The target is a glutaredoxin domain-containing protein from Actinomycetota.

Target sequence: MTQGTPTQVDLYWRPGCGFCSSLRRQLDKLSIERVEHDIWDDPSHAAVVRQHADGNETVPTVVVGDVGMVNPSAAELVAHLAQHAPHLLPDGVEAPQPGAVGRALGKIFR

Starting minibinder sequence: SFGKIMKLFMLMVELYDANPEGSPEAWKKIKDMMKKMSKEEILATLAHLKKNDPDLYDVVVGEVLKWLAEN

The predicted pose of the binder on its target:
């Protein structure tokens, strides 16, 4: 069995994808480095997504080593990196959560 | 329904991407969409944002709850 340390985060995305835009903005704020692959630009990128998304071209899809995460939240990606590839996670990065006002308002409204 | 919730989410993403503080034009589109939605659908959109895009949630939650109280 071959063992390897993941060397990068690979983000598969496309223009006009709101989920992609939301995730990319959050990763930028967290300073999480990644290589971004536009699946409309190169068919080989769409092929990689299909390998991880049961034949579909669902984006965003994040690949770390041989693990693919289809439409992950930023929190799910951070948790994965913390557990399986902490060297790809900047120091002190924690899962995103609402600010104090947002948390307070959320408690009032379910 | 799911379709309305996803449409509202996308309008809110467009608001944030254009200007993190929002523009009057972006807020008008959001309010026009909320007029077509139930209170439950609007709150479900906020719950989705709280879990999946907390920064955007923080931007929109105050104005959305204010709108719900007024309408």
């Amino acid at each position: 069995m071959t063992q390897g340390t993941p060397t990068q985060v690979d983000l598969y995305w496309r223009p006009g994808c709101g989920f992609c835009s939301s995730l990319r903005r959050q990763l930028d704020k967290l300073s999480i480095e990644r290589v971004e692959h536009d699946i409309w630009d190169d068919p080989s990128h769409a092929a990689v997504v299909r390998q991880h998304a049961d034949g579909n071209e669902t984006v965003p899809t994040v690949v770390v080593g041989d693990v693919g995460m289809v439409n992950p939240s930023a929190a799910e990606l951070v948790a994965h990196l913390a557990q399986h590839a902490p060297h790809l996670l900047p120091d002190g990065v924690e899962a995103p959560q609402p600010g104090a006002v947002g948390r307070a308002l959320g408690k009032i409204f379910r | 329904s799911f379709g309305k919730i996803m449409k509202l989410f996308m309008l809110m993403v467009e608001l944030y991407d254009a200007n993190p503080e929002g523009s009057p034009e972006a807020w008008k589109k959001i309010k026009d969409m909320m007029k077509k939605m139930s209170k439950e659908e609007i709150l479900a959109t906020l719950a989705h944002l709280k879990k999946n895009d907390p920064d955007l949630y923080d931007v929109v939650v105050g104005e959305v709850l204010k709108w719900l109280a007024e309408n």

All structures are predictions, and each effect on binding is computed from the modelled interface rather than measured.

Trial 1 makes the mutation V13T in helix 1 of the binder, and predicted binding is reduced relative to the parent (the best design so far, here the starting sequence). V13 only grazes target G18 and S21. Threonine has a similar shape but replaces a methyl group with a hydroxyl, and the variant cannot be placed reliably on the target. The faint original contacts do not explain this sensitivity.

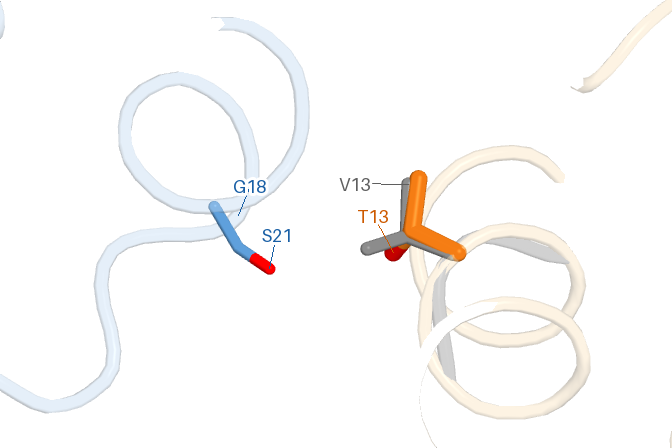
V13T near target G18 and S21, with the variant overlaid on the parent's pose, the old side chain gray, the new one orange and target residues blue. Each close-up shows one of several predicted models, with close polar atoms joined by dashes; the text follows the consensus of the predictions, so the two can differ.

In trial 2, F9Y in helix 1 scores below the parent. Binder F9 rests against target F19 in an aromatic contact. Tyrosine keeps the ring and adds a hydroxyl, which may be hard to accommodate among the starting design's side chains, although the variant's pose is too uncertain to show this.

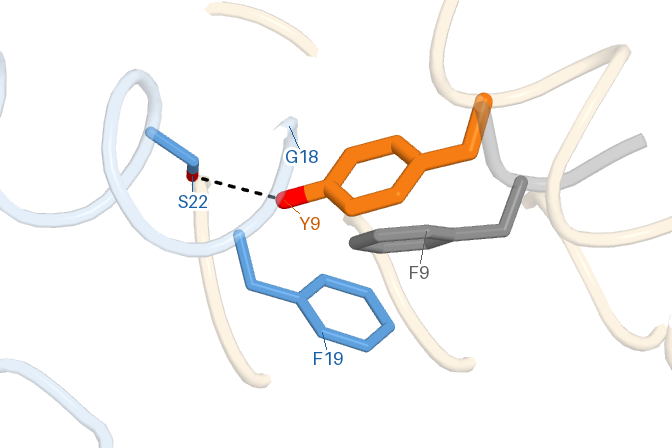
F9Y beside target G18, F19 and S22.

Trial 3 combines F9Y with E40K in helix 3 and A69K in helix 4, and the variant is predicted to bind more weakly. Neither binder E40 nor A69 consistently touches the target, so the ring facing target F19 is the only established contact altered. The added positive charge does not rescue F9Y, and no dependable pose emerges.

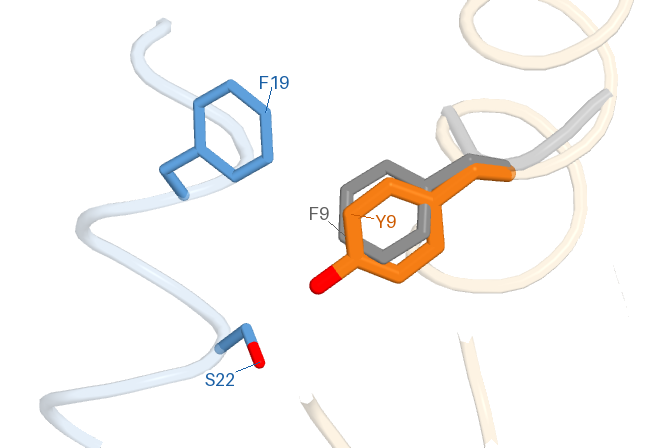
F9Y overlaid on the parent's pose, with target F19 and S22.

Trial 4 introduces V13F and D17H in helix 1 and D53S in the loop before helix 4; predicted binding is reduced. In the parent, D17 hydrogen bonds to target S21, while D53 hydrogen bonds to target S22 and forms a salt bridge with target R25. The mutations remove both carboxylates and add a bulky ring at position 13. Any of these could account for the poorly defined complex.

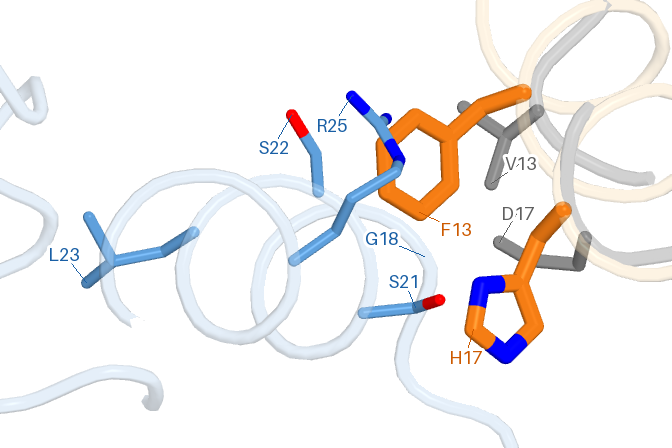
V13F and D17H on the parent's pose, near target G18, S21, S22, L23 and R25.

With E40K, L56F and L65E, trial 5 scores below the parent. In helix 4, binder L65 lies against target L105 and F109, and binder L56 just reaches target R25; E40 has no stable contact. A glutamate is probably a poor partner for the hydrophobic L105 and F109 surface, but the variant has no reliable placement and the effects cannot be separated.

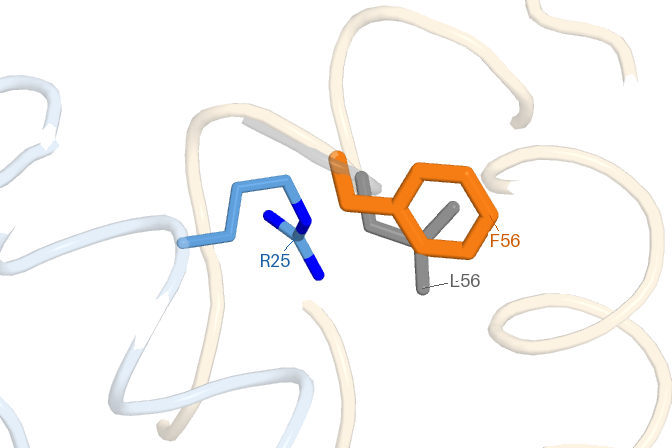
L56F near target R25, superimposed on the parent's pose.

Trial 6 joins F9Y to P54A and D55E, at the start of helix 4, and is predicted to bind more weakly. Binder P54 sits against target P96, Q97 and P98, and binder D55 forms a salt bridge with target K29. Alanine offers less surface than proline, and glutamate holds the same charge farther out. The pose is unresolved, and since F9Y is unfavorable alone, their contribution is unclear.

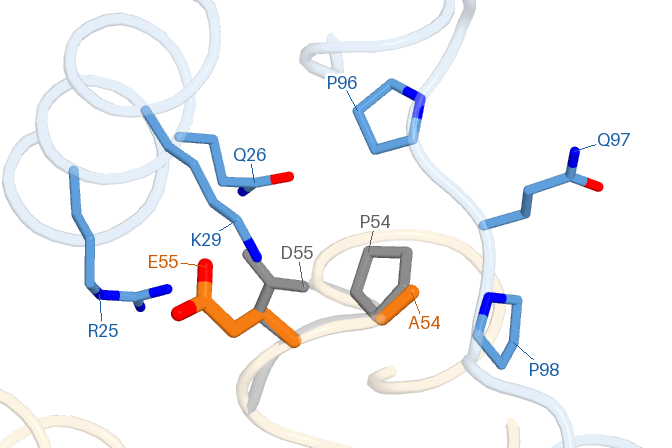
P54A and D55E on the parent's pose, with target R25, Q26, K29 and P96 to P98.

Trial 7 makes F9Y, M10T and V13T together in helix 1, and the variant is predicted to bind far more tightly. Where F9 contacts only target F19, Y9 lies across target G18, F19 and S22 and hydrogen bonds to S22. T10 keeps the methionine's contact with target G18 and adds a hydrogen bond to its backbone, and T13 settles against target G18 and S21. The binder shifts, gaining salt bridges from its D17 to target R25 and from its K51 to target E76, while binder K50 leaves target P98 and binder N52 loses its backbone hydrogen bond to target Q26.

F9Y and V13T are each unfavorable alone, so their effects depend on context. A shorter side chain at position 10 may let the helix seat differently over target G18, which has no side chain, although M10T is not tested alone. All three mutations are carried forward.

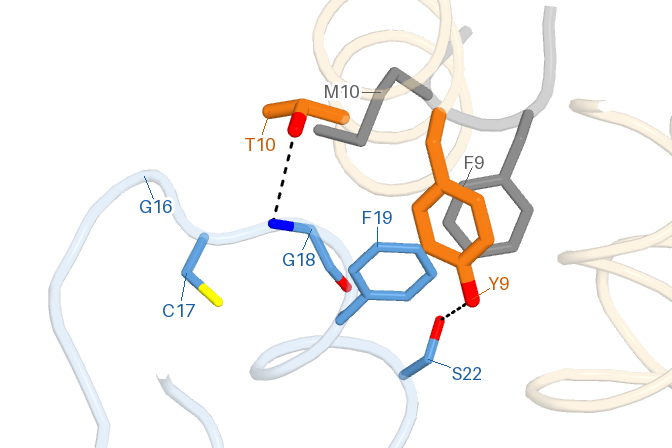
F9Y and M10T with target G16, C17, G18, F19 and S22.

Trial 8 makes the reversion Y9F, and predicted binding is greatly reduced. The phenylalanine still touches target G18, F19 and S22 but cannot hydrogen bond to S22. The pose moves, separating binder T13 from target S21 and breaking a hydrogen bond between binder D55 and target Q26. This comparison isolates the tyrosine hydroxyl, which appears to help position the binder once T10 and T13 are present.

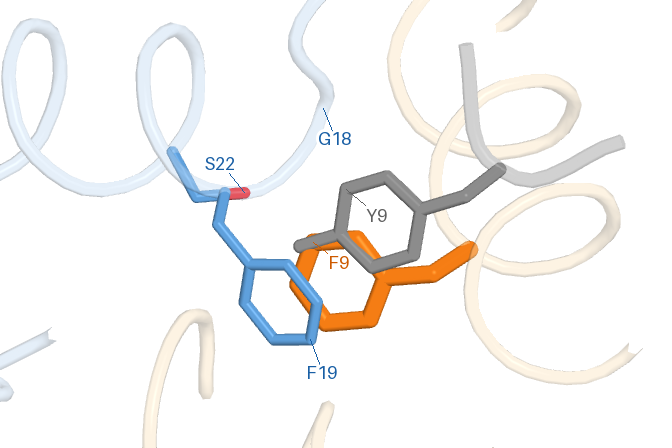
Y9F against target G18, F19 and S22.

In trial 9, A44E and A47K in helix 3 accompany E63Y in helix 4, and predicted binding is improved. A47 has no persistent contact, whereas the longer K47 reaches target F109 and hydrogen bonds to the backbone of target R110. As the pose adjusts, binder L43, K50 and N52 meet target F109, P98 and F19, respectively, although binder T13 loses target S21 and binder D53 loses a hydrogen bond to target Q26. E44 and Y63 make no stable contact. K47 is thus the likeliest contributor, but it is not isolated, and all three mutations pass into the new parent.

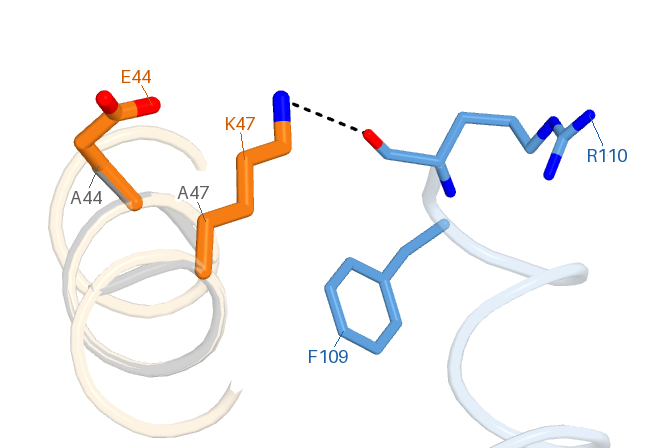
A47K and A44E with target F109 and R110, the earlier binder overlaid on the variant's pose.

Trial 10, comprising T10D, H48F and V61K, scores far below the parent. Binder T10 in helix 1 contacts target G18, H48 in helix 3 contacts target F19, and V61 in helix 4 contacts target L105. Charges at positions 10 and 61 may be costly to bury against these uncharged residues, but no credible pose is obtained and the change at 48 could also be responsible.

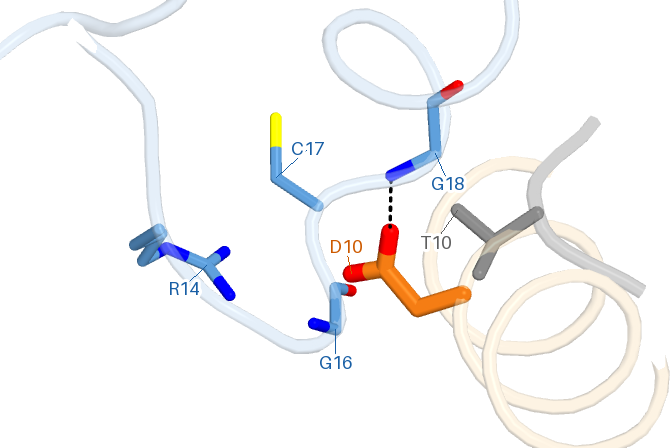
T10D near target R14, G16, C17 and G18.

Trial 11 tests T13D, which is predicted to bind much more weakly. The aspartate keeps the contact with target G18 and forms a salt bridge with target R25, but binder D17 loses its own bridge to that arginine. Binder K50 and N52 also lose target P98 and F19, respectively, although binder F2 now touches F19. The neighboring aspartates may compete for R25, so that the new salt bridge merely displaces an existing one.

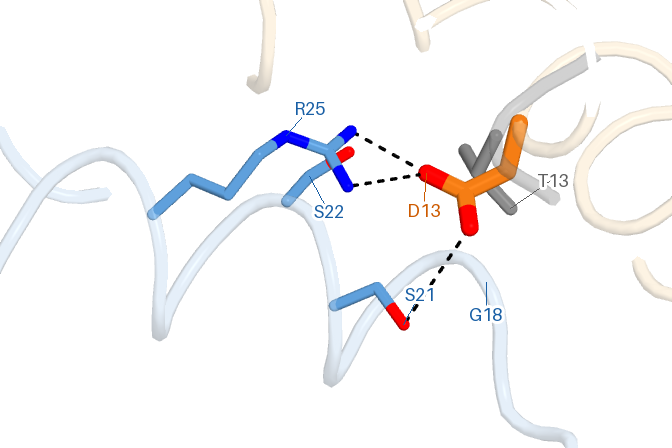
T13D with target G18, S21, S22 and R25.

Trial 12 introduces N52S, D55A and D58N around the junction of helices 3 and 4, and predicted binding is sharply reduced. In the parent, N52 lies against target F19, D55 pairs with target Q26 and K29, and D58 hydrogen bonds to the backbone of target G99. Alanine can supply neither the hydrogen bond nor the salt bridge of D55, serine shortens position 52, and asparagine neutralizes position 58. The variant has no well-defined pose, plausibly because this polar network is weakened.

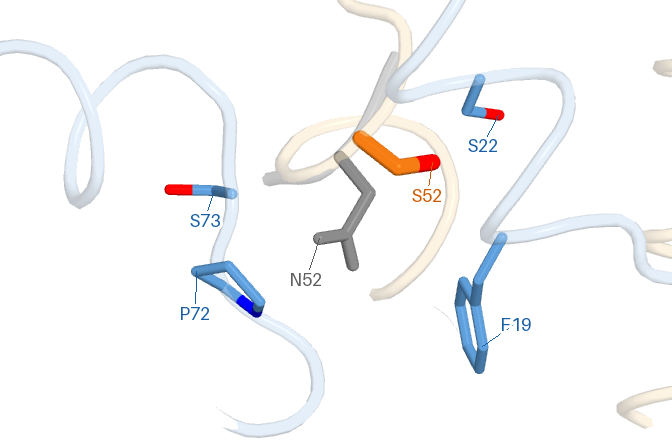
N52S on the parent's pose, with target F19, S22, P72 and S73.

In trial 13, G22L in the binder loop after helix 1 scores above the parent. Neither the glycine nor the leucine makes a lasting contact with the target, so the contacts do not explain the gain. Leucine restricts the backbone more than glycine and might steady the loop, but this is conjecture. The mutation is kept.

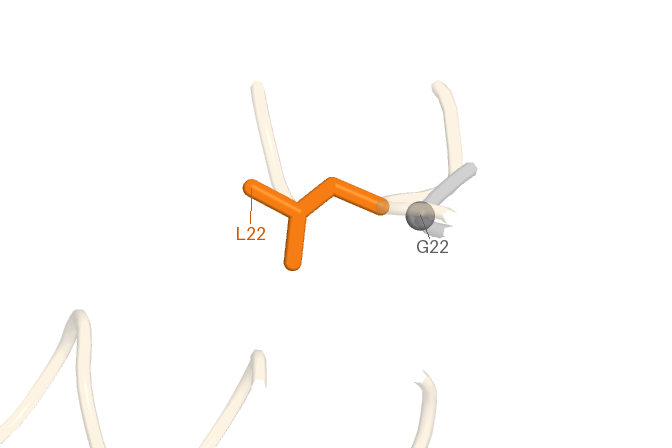
G22L in the binder, with no target residue near enough to be drawn.

Trial 14 makes H48F alone, and the variant is predicted to bind far more weakly. Binder H48 rests on target F19, and although phenylalanine might seem a natural partner for that ring, the complex is no longer modelled with confidence. The smaller size or polar nitrogens of histidine may be needed here. This mutation could also suffice to explain trial 10, which leaves the effects of T10D and V61K open.

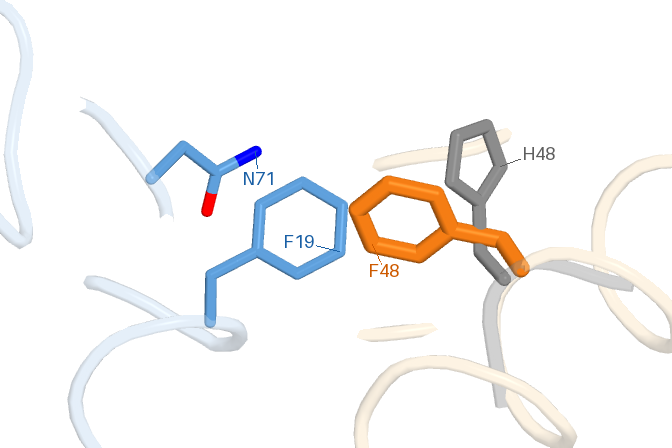
H48F superimposed on the parent's pose, near target F19 and N71.

For L56G in helix 4, tested in trial 15, predicted binding is greatly reduced. Binder L56 only brushes target R25, so lost contact is an unlikely explanation for the variant's uncertain placement. Glycine favors helices poorly and removes a hydrophobic side chain, suggesting that L56 supports the binder's own structure beside the interface.

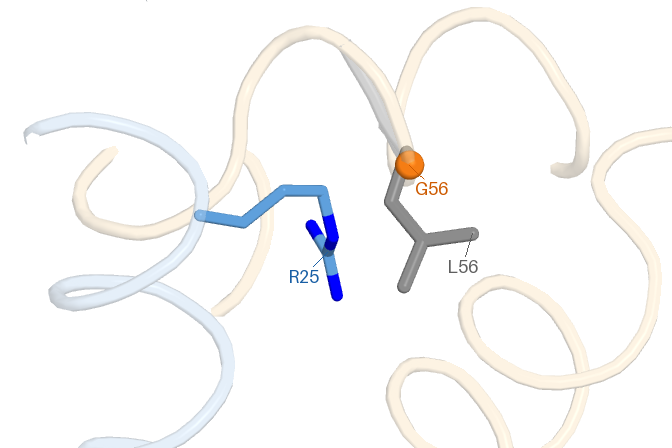
L56G and target R25, with the variant placed on the parent's pose.

Trial 16 combines D17K, K50M and P54W and scores far below the parent. Binder D17 hydrogen bonds to target S21 and pairs with target R25, whereas K17 engages neither and may be repelled by the arginine. M50 contacts target F109 in place of P98. W54 retains target P96 to P98 but not Q26, and binder L65 loses target F109. The charge reversal is a plausible cause, though its share is unknown.

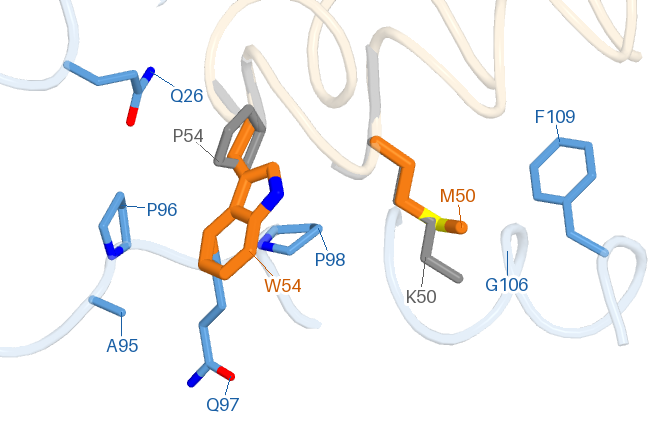
P54W and K50M with target Q26, A95 to P98, G106 and F109.

Trial 17 makes Y16Q in helix 1, and predicted binding is strongly reduced. Glutamine still touches target R25, but binder D17 loses both its hydrogen bond to target S21 and its salt bridge with R25. Target Q26 gains a hydrogen bond from binder D53 while losing contact with binder P54. The broad tyrosine ring may hold the arginine where D17 can reach it, a role the more flexible glutamine would fill poorly.

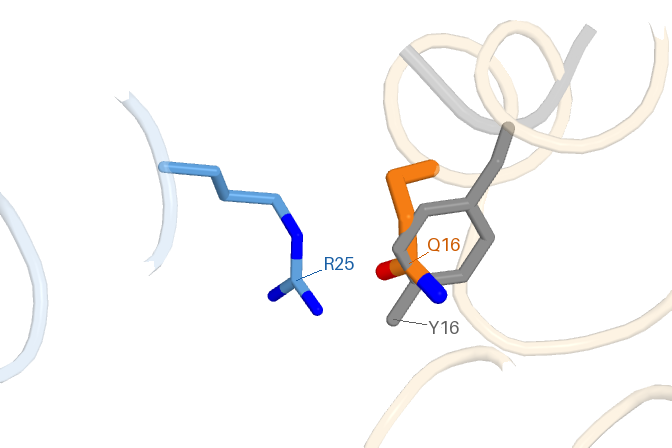
Y16Q beside target R25.

Trial 18 brings together Y9F, K47D and V61K, and the variant is predicted to bind much more weakly. F9 keeps its packing but lacks the hydrogen bond to target S22, D47 does not reach target F109, and K61 no longer engages target L105. Binder L43 and L46 also lose target F109, and binder K50 loses target P98, suggesting that helix 3 loosens. Y9F alone causes a large loss in trial 8, so the cost of the other mutations cannot be assigned.

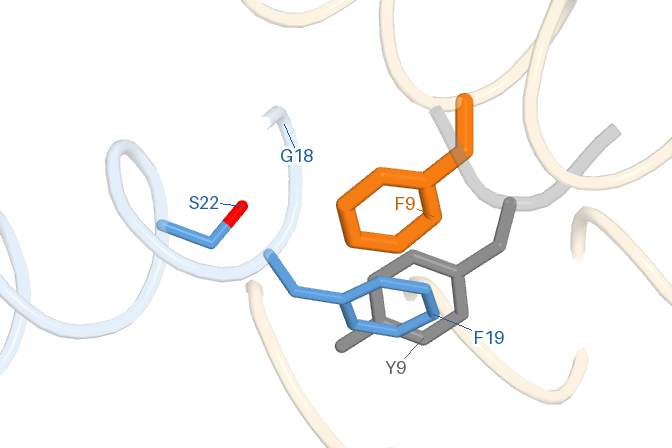
Y9F with target G18, F19 and S22.

The best design is that of trial 13, carrying F9Y, M10T, V13T, G22L, A44E, A47K and E63Y. It is predicted to bind far more tightly than the starting design, and its interface is modelled with confidence.

Final sequence: SFGKIMKLYTLMTELYDANPELSPEAWKKIKDMMKKMSKEEILETLKHLKKNDPDLYDVVVGYVLKWLAEN

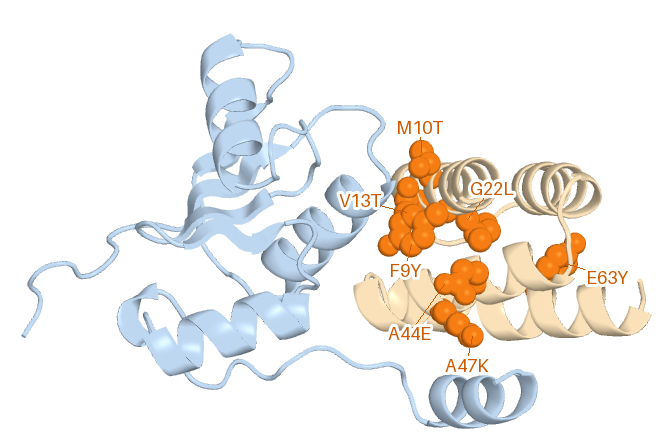
The final complex, with the target pale blue, the binder pale orange and side chains that differ from the start as orange spheres.

Against the target helix running from G18 to K29, the predictions favor close packing combined with well-placed polar groups. Binder position 9 is best as a tyrosine that covers target F19 and hydrogen bonds to target S22, a benefit seen only with threonines at 10 and 13. Binder M6, H48 and N52 also surround target F19, with histidine strongly preferred to phenylalanine at 48. Target R25 is met by an aromatic side chain at binder position 16 and aspartates at 17 and 53, target K29 by binder D55, and target E76 by binder K51.

Along the target's C-terminal segment, the favored contacts are largely nonpolar. Binder P54 lies along target P96 to P98, binder V61 and L65 cover target L105, and binder L43, L46, K47, Y57 and L65 gather around target F109. Binder Y57 and D58 add hydrogen bonds to the backbone of target glycines. Leucine is preferred to glycine at binder positions 22 and 56, despite little or no target contact.

In this setting, the predictions argue against removing the hydroxyl at binder position 9, replacing the ring at 16 with glutamine, or placing another aspartate at 13. They also disfavor lysine at 17, loss of the acids at 53, 55 and 58, and charges at 10, 61 or 65, although that evidence comes only from combined mutations.